Minibinder design against a PIN domain-containing protein from Hyphomicrobiales

An arginine stood out at this site, lying against a binder tryptophan while pairing with a binder glutamate. It belonged to a PIN domain-containing protein from Hyphomicrobiales, and the sequence used may be only one domain of that protein. Every structure and outcome here reflects how a prediction model saw the interface, and none was measured in a lab.

Target sequence: MTADSRIFVDTNVLIYARDGAAAEKRDVAALWLRRLVMQGRILINLQVLNELTRWVLRNEAVPLDIARTRIDELRRFGDAGLQAIHTANAWSVRERLGYQWFDCLLIAFASAEGCRYFLSEDMGHETRYGDLTIINPFRVDPDAFFKAN

Starting binder, 66 residues: DVRRRARRLVAEARREMERFPDPEAFAIAFMWILEGILERQGERELYREVRRAFWREVARINRRRR

Here is the predicted structure of the unmutated complex.
Amino acid sequence: MTADSRIFVDTNVLIYARDGAAAEKRDVAALWLRRLVMQGRILINLQVLNELTRWVLRNEAVPLDIARTRIDELRRFGDAGLQAIHTANAWSVRERLGYQWFDCLLIAFASAEGCRYFLSEDMGHETRYGDLTIINPFRVDPDAFFKAN
Amino acid sequence: DVRRRARRLVAEARREMERFPDPEAFAIAFMWILEGILERQGERELYREVRRAFWREVARINRRRR
Repeated sequence: MTADSRIFVDTNVLIYARDGAAAEKRDVAALWLRRLVMQGRILINLQVLNELTRWVLRNEAVPLDIARTRIDELRRFGDAGLQAIHTANAWSVRERLGYQWFDCLLIAFASAEGCRYFLSEDMGHETRYGDLTIINPFRVDPDAFFKAN
Repeated sequence: DVRRRARRLVAEARREMERFPDPEAFAIAFMWILEGILERQGERELYREVRRAFWREVARINRRRR
């Protein structure tokens, strides 16, 4: 029934979808987000939520209760915390891919959740870690992607 | 009128939301995106009215589905 795996979404994709300063990237990220939600395939975790919280508090002049409400709503897309196994596996990600530590944690998490795809601009497009493939959302048309995948 | 504009925005999304299995997820994603757009345009009051209208639609859909 739900044979299609969920797709992990890096923090920056959600930021681009909201941030008005980069209109072209915003529109593309927003389209990806809409397609992911409509397909029921979006996945994030507590680390992404915490990174979004930091971004909102630094970049938007909103009251704390409003900021909290926005982040709490996004928990619907996933709010699982990291476990010790994710940290242990992140060392393998670091060894193979050389990314920043917190990015290695996200990849380890997505891999452990069985994701086949990981959306991120900042990591190498089409880089593989096991069965996980990193996709740069700004290099792939989301409508073409979901048609094939 | 702000309320009329907000209802118009929600009305365009209503049919899709009513057919969608998870109207809360739809509303959350849509409003995350829309808040960025409307804040840039100085339309904070419009955004607040859109949120109220969207959450009313979610509640209405959920009651109907019982």

That arginine was the target's R18. The binder's second helix supplied most of the starting interface. Its W32 lay against target R18, L52 and L74 and hydrogen-bonded to the backbone of L14, its I28 rested on target E73, L74, R76 and F77, and its E35 formed salt bridges with target R18 and R70. Each step below made one or more swaps in the binder and was compared with the baseline, the best design up to that point.

The first step, E24R, was predicted to be neutral. Binder E24, early in the second helix, had lain against target R76 and formed a salt bridge with it. The arginine kept the contact but set one positive charge beside another, and binder I37 lost touch with target R26. The salt bridge seemed dispensable, perhaps because binder D22 also paired with R76. The baseline stood.

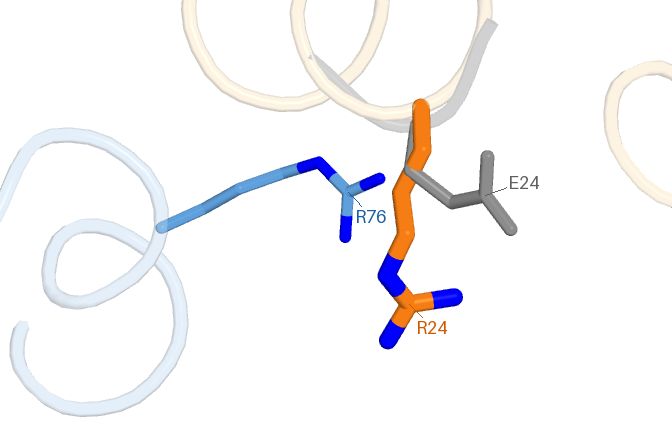
E24R beside target R76, with the old side chain in gray, the new one in orange and target residues in blue. Only one of the repeated predictions is pictured each time, with dashes for its possible hydrogen bonds; the text follows the consensus of the predictions, so the two can differ.

With E39R, the design ranked better. The glutamate, farther along the second helix, had made no lasting contact with the target. The arginine reached target E60, in a loop, lying against it and forming a salt bridge. It also came near the positive R18, but the new pairing apparently outweighed that. E39R entered the baseline.

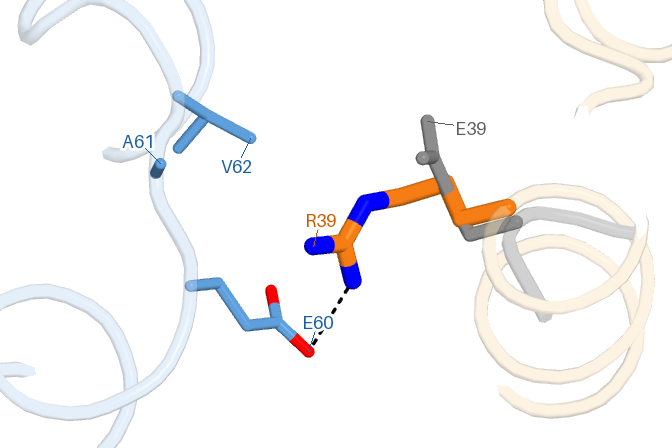
E39R with target E60, A61 and V62.

E35Q came next and was expected to give a weaker binder. Glutamine has nearly the shape of glutamate without the charge, so the salt bridges to target R18 and R70 became hydrogen bonds, and the close fit against R70 was lost. In this setting, a negative charge between the arginines seemed worth more than a neutral partner. E35 stayed.

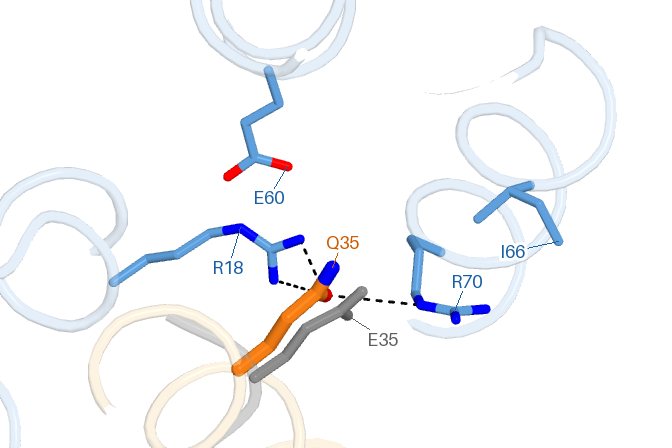
E35Q among target R18, E60, I66 and R70.

R51A was predicted to be deleterious. From the third helix, binder R51 had formed a salt bridge with target E73 and leaned on R70 despite their shared charge. Alanine held on to neither. Elsewhere, binder I33 gained target A17, while binder E16 and F26 came off target M38. Losing the E73 pairing may have explained the drop, and the swap was discarded.

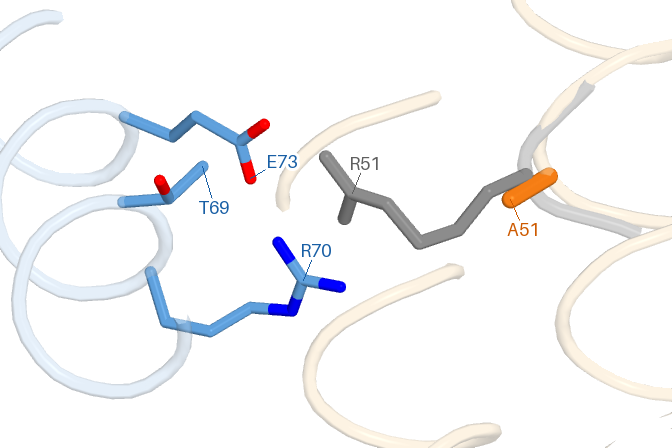
R51A with target T69, R70 and E73.

The swap I37V made no appreciable difference to the ranking. Isoleucine at this second-helix position had rested against target R26, which the shorter valine only grazed, and binder R40 now sat near that same positive residue. The R26 contact appeared to matter little, and the baseline was retained.

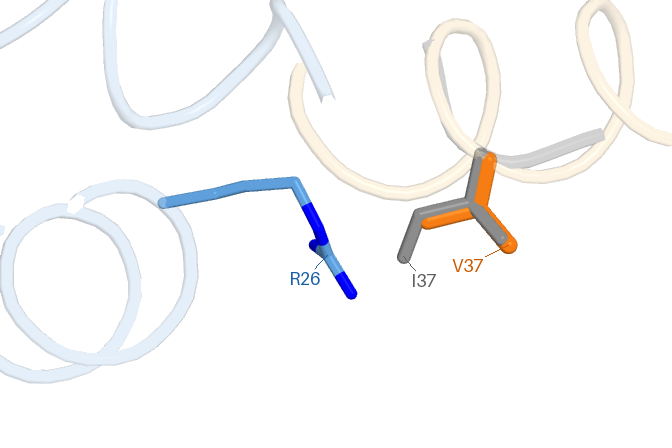
I37V next to target R26.

I33M left the design about as likely to bind, by the model. Binder I33, next to W32, had touched target A30 and L33. The longer, more flexible methionine kept both and added A17. The extra nonpolar contact brought no evident benefit, so isoleucine remained.

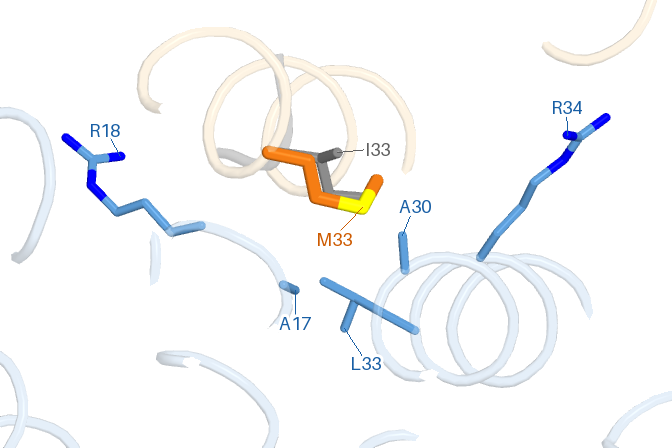
I33M with target A17, R18, A30, L33 and R34.

A step combining A25E, R40V and R51Q ranked far worse. In the second helix, E25 settled against target R76 and F77, which alanine had only brushed. V40 gave up the arginine's salt bridge with target D19 and its snug contact with G20 and A21. In the third helix, Q51 lost the salt bridge to E73, and target M38 again parted from binder E16 and F26. Lost charge pairs and an acid beside an aromatic ring were all plausible costs, but no single swap could be blamed. None was kept.

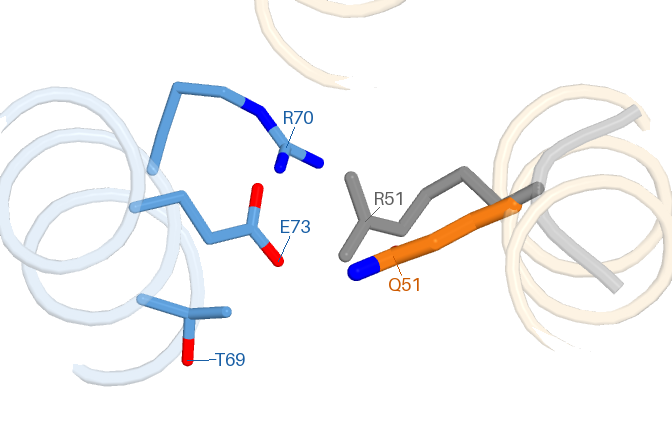
R51Q, one of this step's swaps, with target T69, R70 and E73.

For I33G, the prediction was neutral. Removing the side chain gave up target A30 and L33, leaving only faint contact with A17 and R18, and binder A29 also lost target L33. Glycine usually destabilizes a helix as well, so this tolerance suggested that position 33 carried little of the interface. The baseline did not change.

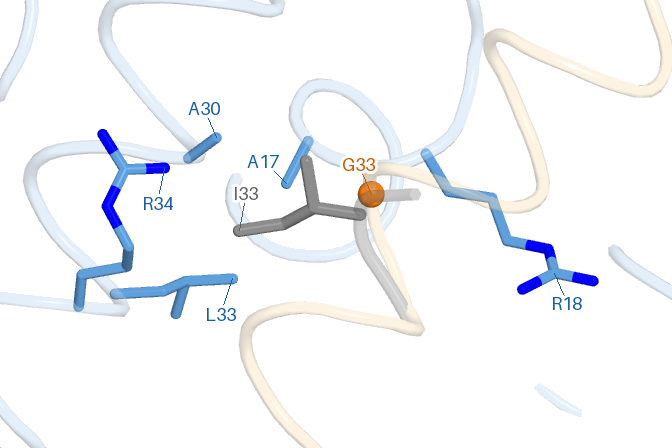
I33G with target A17, R18, A30, L33 and R34.

M31L was predicted to be beneficial. Neither methionine nor leucine at this second-helix position held a contact with the target, and the only change noted was that binder F26 left target M38. The contacts did not explain the gain. Leucine may have steadied the binder's own fold, though that was only a guess. M31L joined E39R in the baseline.

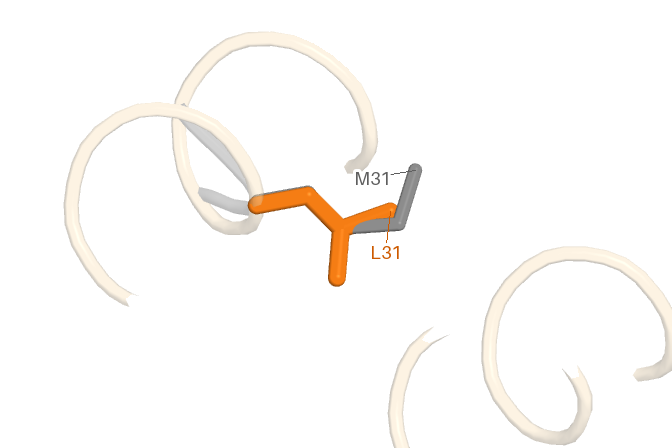
M31L, with no target residue near enough to be drawn.

Tried on this new baseline, E35Q ranked worse. The glutamine lay against target R18 and R70 and hydrogen-bonded to both, but the salt bridges were gone. Binder W32 picked up target L52, binder R39 moved away from R18, and binder R40 lost A21. Since the fit against both arginines survived, the missing charge was the likelier cost. The swap was dropped.

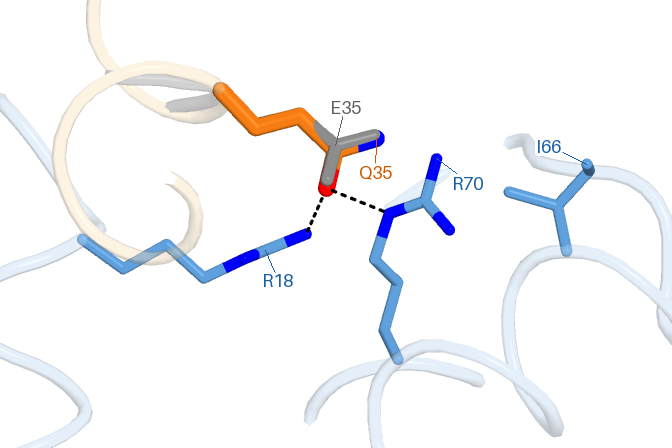
E35Q with target R18, I66 and R70.

Together, R19E, A25G and E35Q were expected to make a much weaker binder. Binder position 19, in the first helix, had no lasting target contact with either charge, and G25 skimmed target V37, R76 and F77 as alanine had. Q35 again traded salt bridges for hydrogen bonds. Binder W32 gained target L52, while binder F20 lost V37 and binder I37 lost R26. E35Q alone had hurt this baseline, but the contacts did not show why the combination fell further. All were discarded.

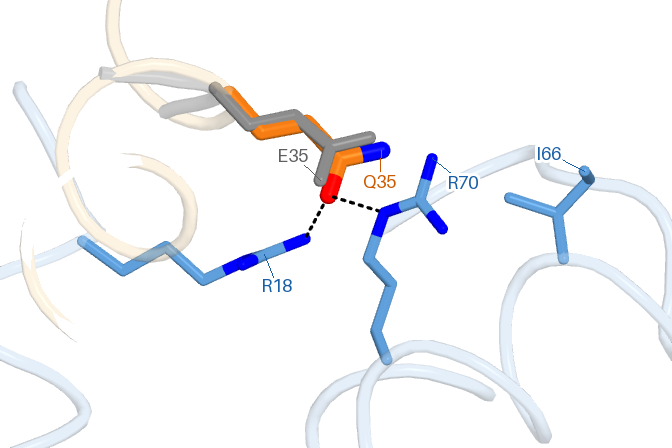
E35Q, one of this step's swaps, with target R18, I66 and R70.

The combination of I28E, I37E and R44M was far less likely to bind, by the model. Binder E28 gained a salt bridge with target R76 but lost the isoleucine's hold on L74 and F77. E37 only grazed target R18 and R26, and M44, in the third helix, lost the arginine's light touch on A61 and V62. The salt bridges from binder E16 to R34 and binder E24 to R76 also disappeared. Placing a charge at a hydrophobic patch was a reasonable suspect, though I28E was not tested alone. The baseline held.

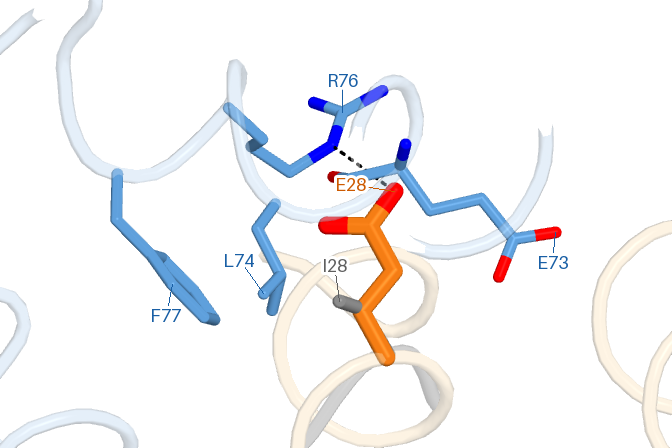
I28E, one of this step's swaps, with target E73, L74, R76 and F77.

A repeat of E24R, now alongside R39 and L31, ranked level with the baseline. As before, the arginine lay against target R76, with like charges replacing the salt bridge. The position seemed indifferent to the sign of its charge, and E24 remained.

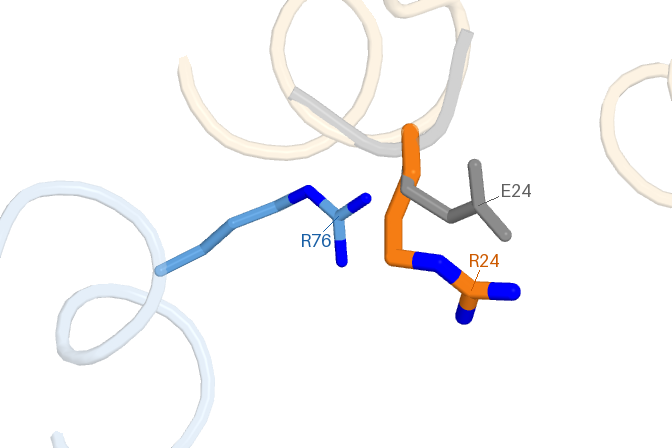
E24R beside target R76.

E16Y, F30L and R51Q in one step were predicted to be strongly deleterious. In the first helix, Y16 lost the glutamate's salt bridge with target R34 and its contact with M38. L30, in the second helix, sat more closely on R34 than phenylalanine had, while Q51 fell back from R70 and E73. Binder F26 regained target M38, W32 gained L52, and I37 lost R26. The lost E73 pairing echoed earlier steps, but the swaps could not be separated, and none was carried forward.

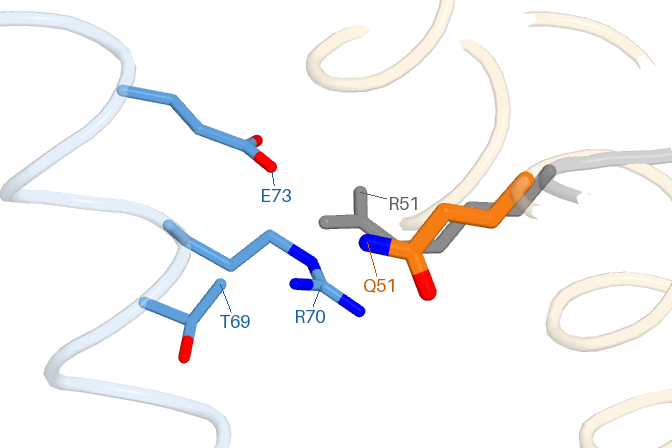
R51Q, one of this step's swaps, with target T69, R70 and E73.

On its own, A25G was expected to bind about as well as the baseline. Both small residues just brushed target V37, R76 and F77, and binder R40 lost target A21. The alanine's methyl group seemed to add little, so this swap alone could not account for the earlier large drop that included it. Alanine was retained.

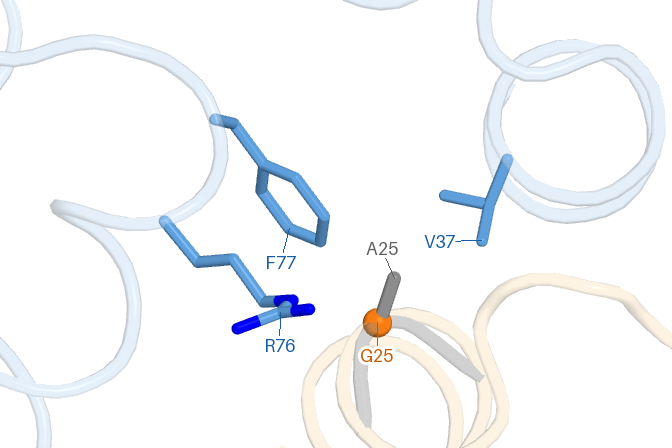
A25G with target V37, R76 and F77.

I33L did not shift the ranking. Leucine kept target A30, let go of L33 and reached A17 and R26, while binder E16 drew closer to target R34. With methionine, glycine and leucine all tolerated, position 33 looked permissive. The baseline stayed as it was.

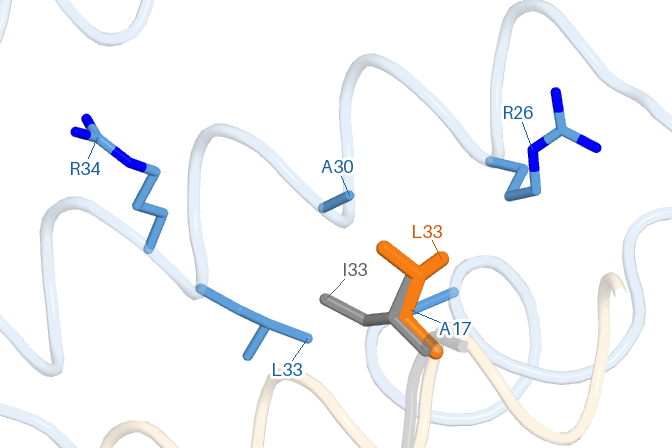
I33L with target A17, R26, A30, L33 and R34.

The model treated E16A as neutral. Alanine removed the salt bridge to target R34 and the contact with M38, so neither seemed necessary, perhaps because an exposed charge pair competes with water. Their loss was therefore unlikely to explain, by itself, the drop in the step containing E16Y. E16 was kept.

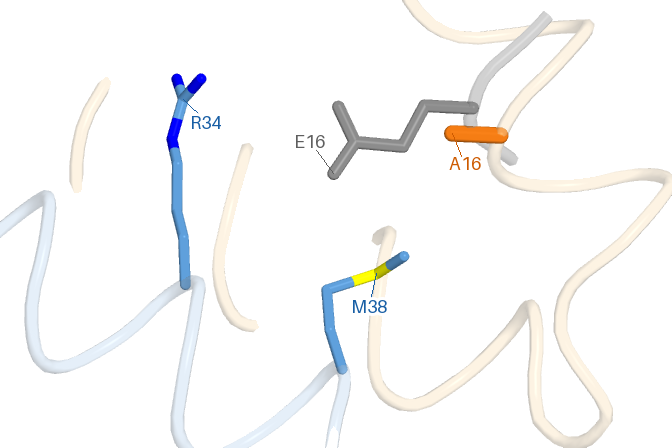
E16A with target R34 and M38.

Y47H made the design less likely to bind, by the model. The third-helix tyrosine had only grazed target R70, and histidine made no lasting contact. Binder E35 also lost its close fit against target R18. The larger ring may have supported that neighborhood, but its slight direct contact explained little. Tyrosine stayed.

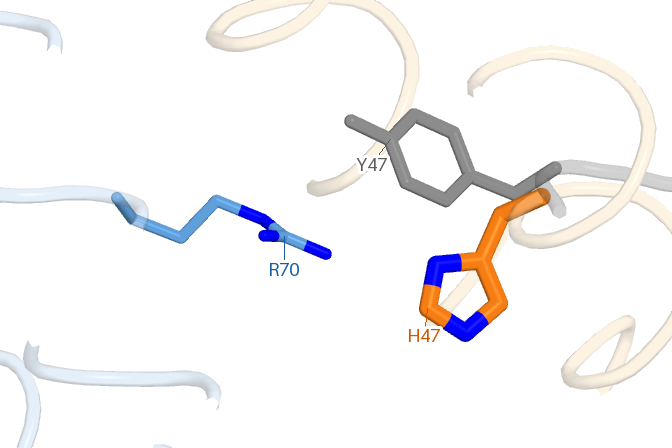
Y47H near target R70.

A29Y, E35Q and R51A together ranked better. Binder A29, in the second helix, had touched only target L33, whereas the tyrosine spread across L33, R34, V37 and F77. Q35 lay against R70 and hydrogen-bonded to it but left R18, and A51 gave up the E73 salt bridge. Binder W32 gained target L14, L52 and V56, binder I37 lost R26, and binder R39 moved away from R18. E35Q and R51A had each been unfavorable alone on earlier baselines. The ring's coverage of a largely hydrophobic patch may have offset them, or the swaps together may have reseated the helix. Without a test of A29Y alone, the gain belonged to the set, and all of it was kept.

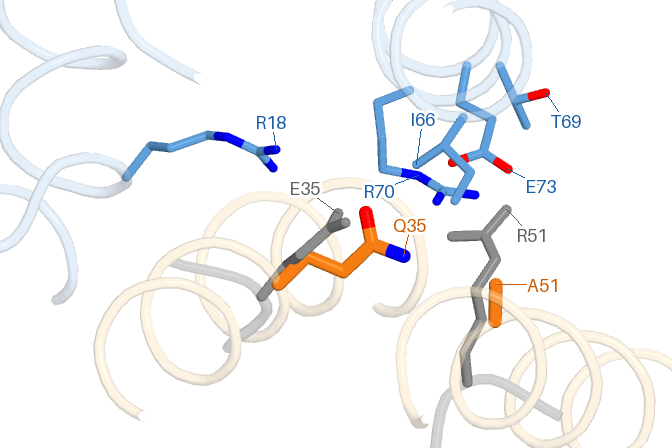
E35Q and R51A with target R18, I66, T69, R70 and E73.

That step gave the best design overall, carrying A29Y, M31L, E35Q, E39R and R51A. It ranked far better than the start, and its predicted interface was confident.

Final binder: DVRRRARRLVAEARREMERFPDPEAFAIYFLWILQGILRRQGERELYREVARAFWREVARINRRRR

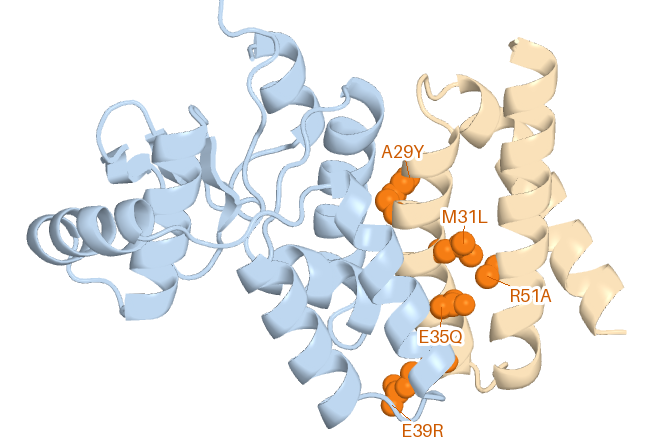
The final complex, with the target in pale blue, the binder in pale orange and side chains that differ from the start as orange spheres.

The predictions favored a binder with large hydrophobic side chains along its second helix. In the final model, W32 sat among target L14, R18, L52, V56, R70, I71 and L74, with I28 on L74 and F77 and Y29 across L33, R34, V37 and F77, although none of these positions was varied alone. Single swaps supported arginine at 39, facing target E60, leucine at 31, and tyrosine at 47, which ended against target V62 and I66. Target R70 and E73 kept polar partners, finally binder Q35 and W55. Binder positions 16, 24, 25, 33 and 37 tolerated the single swaps tried. The predictions argued against removing the charge at 35 or 51 in isolation, against histidine at 47 and, less certainly, against an acid at 28.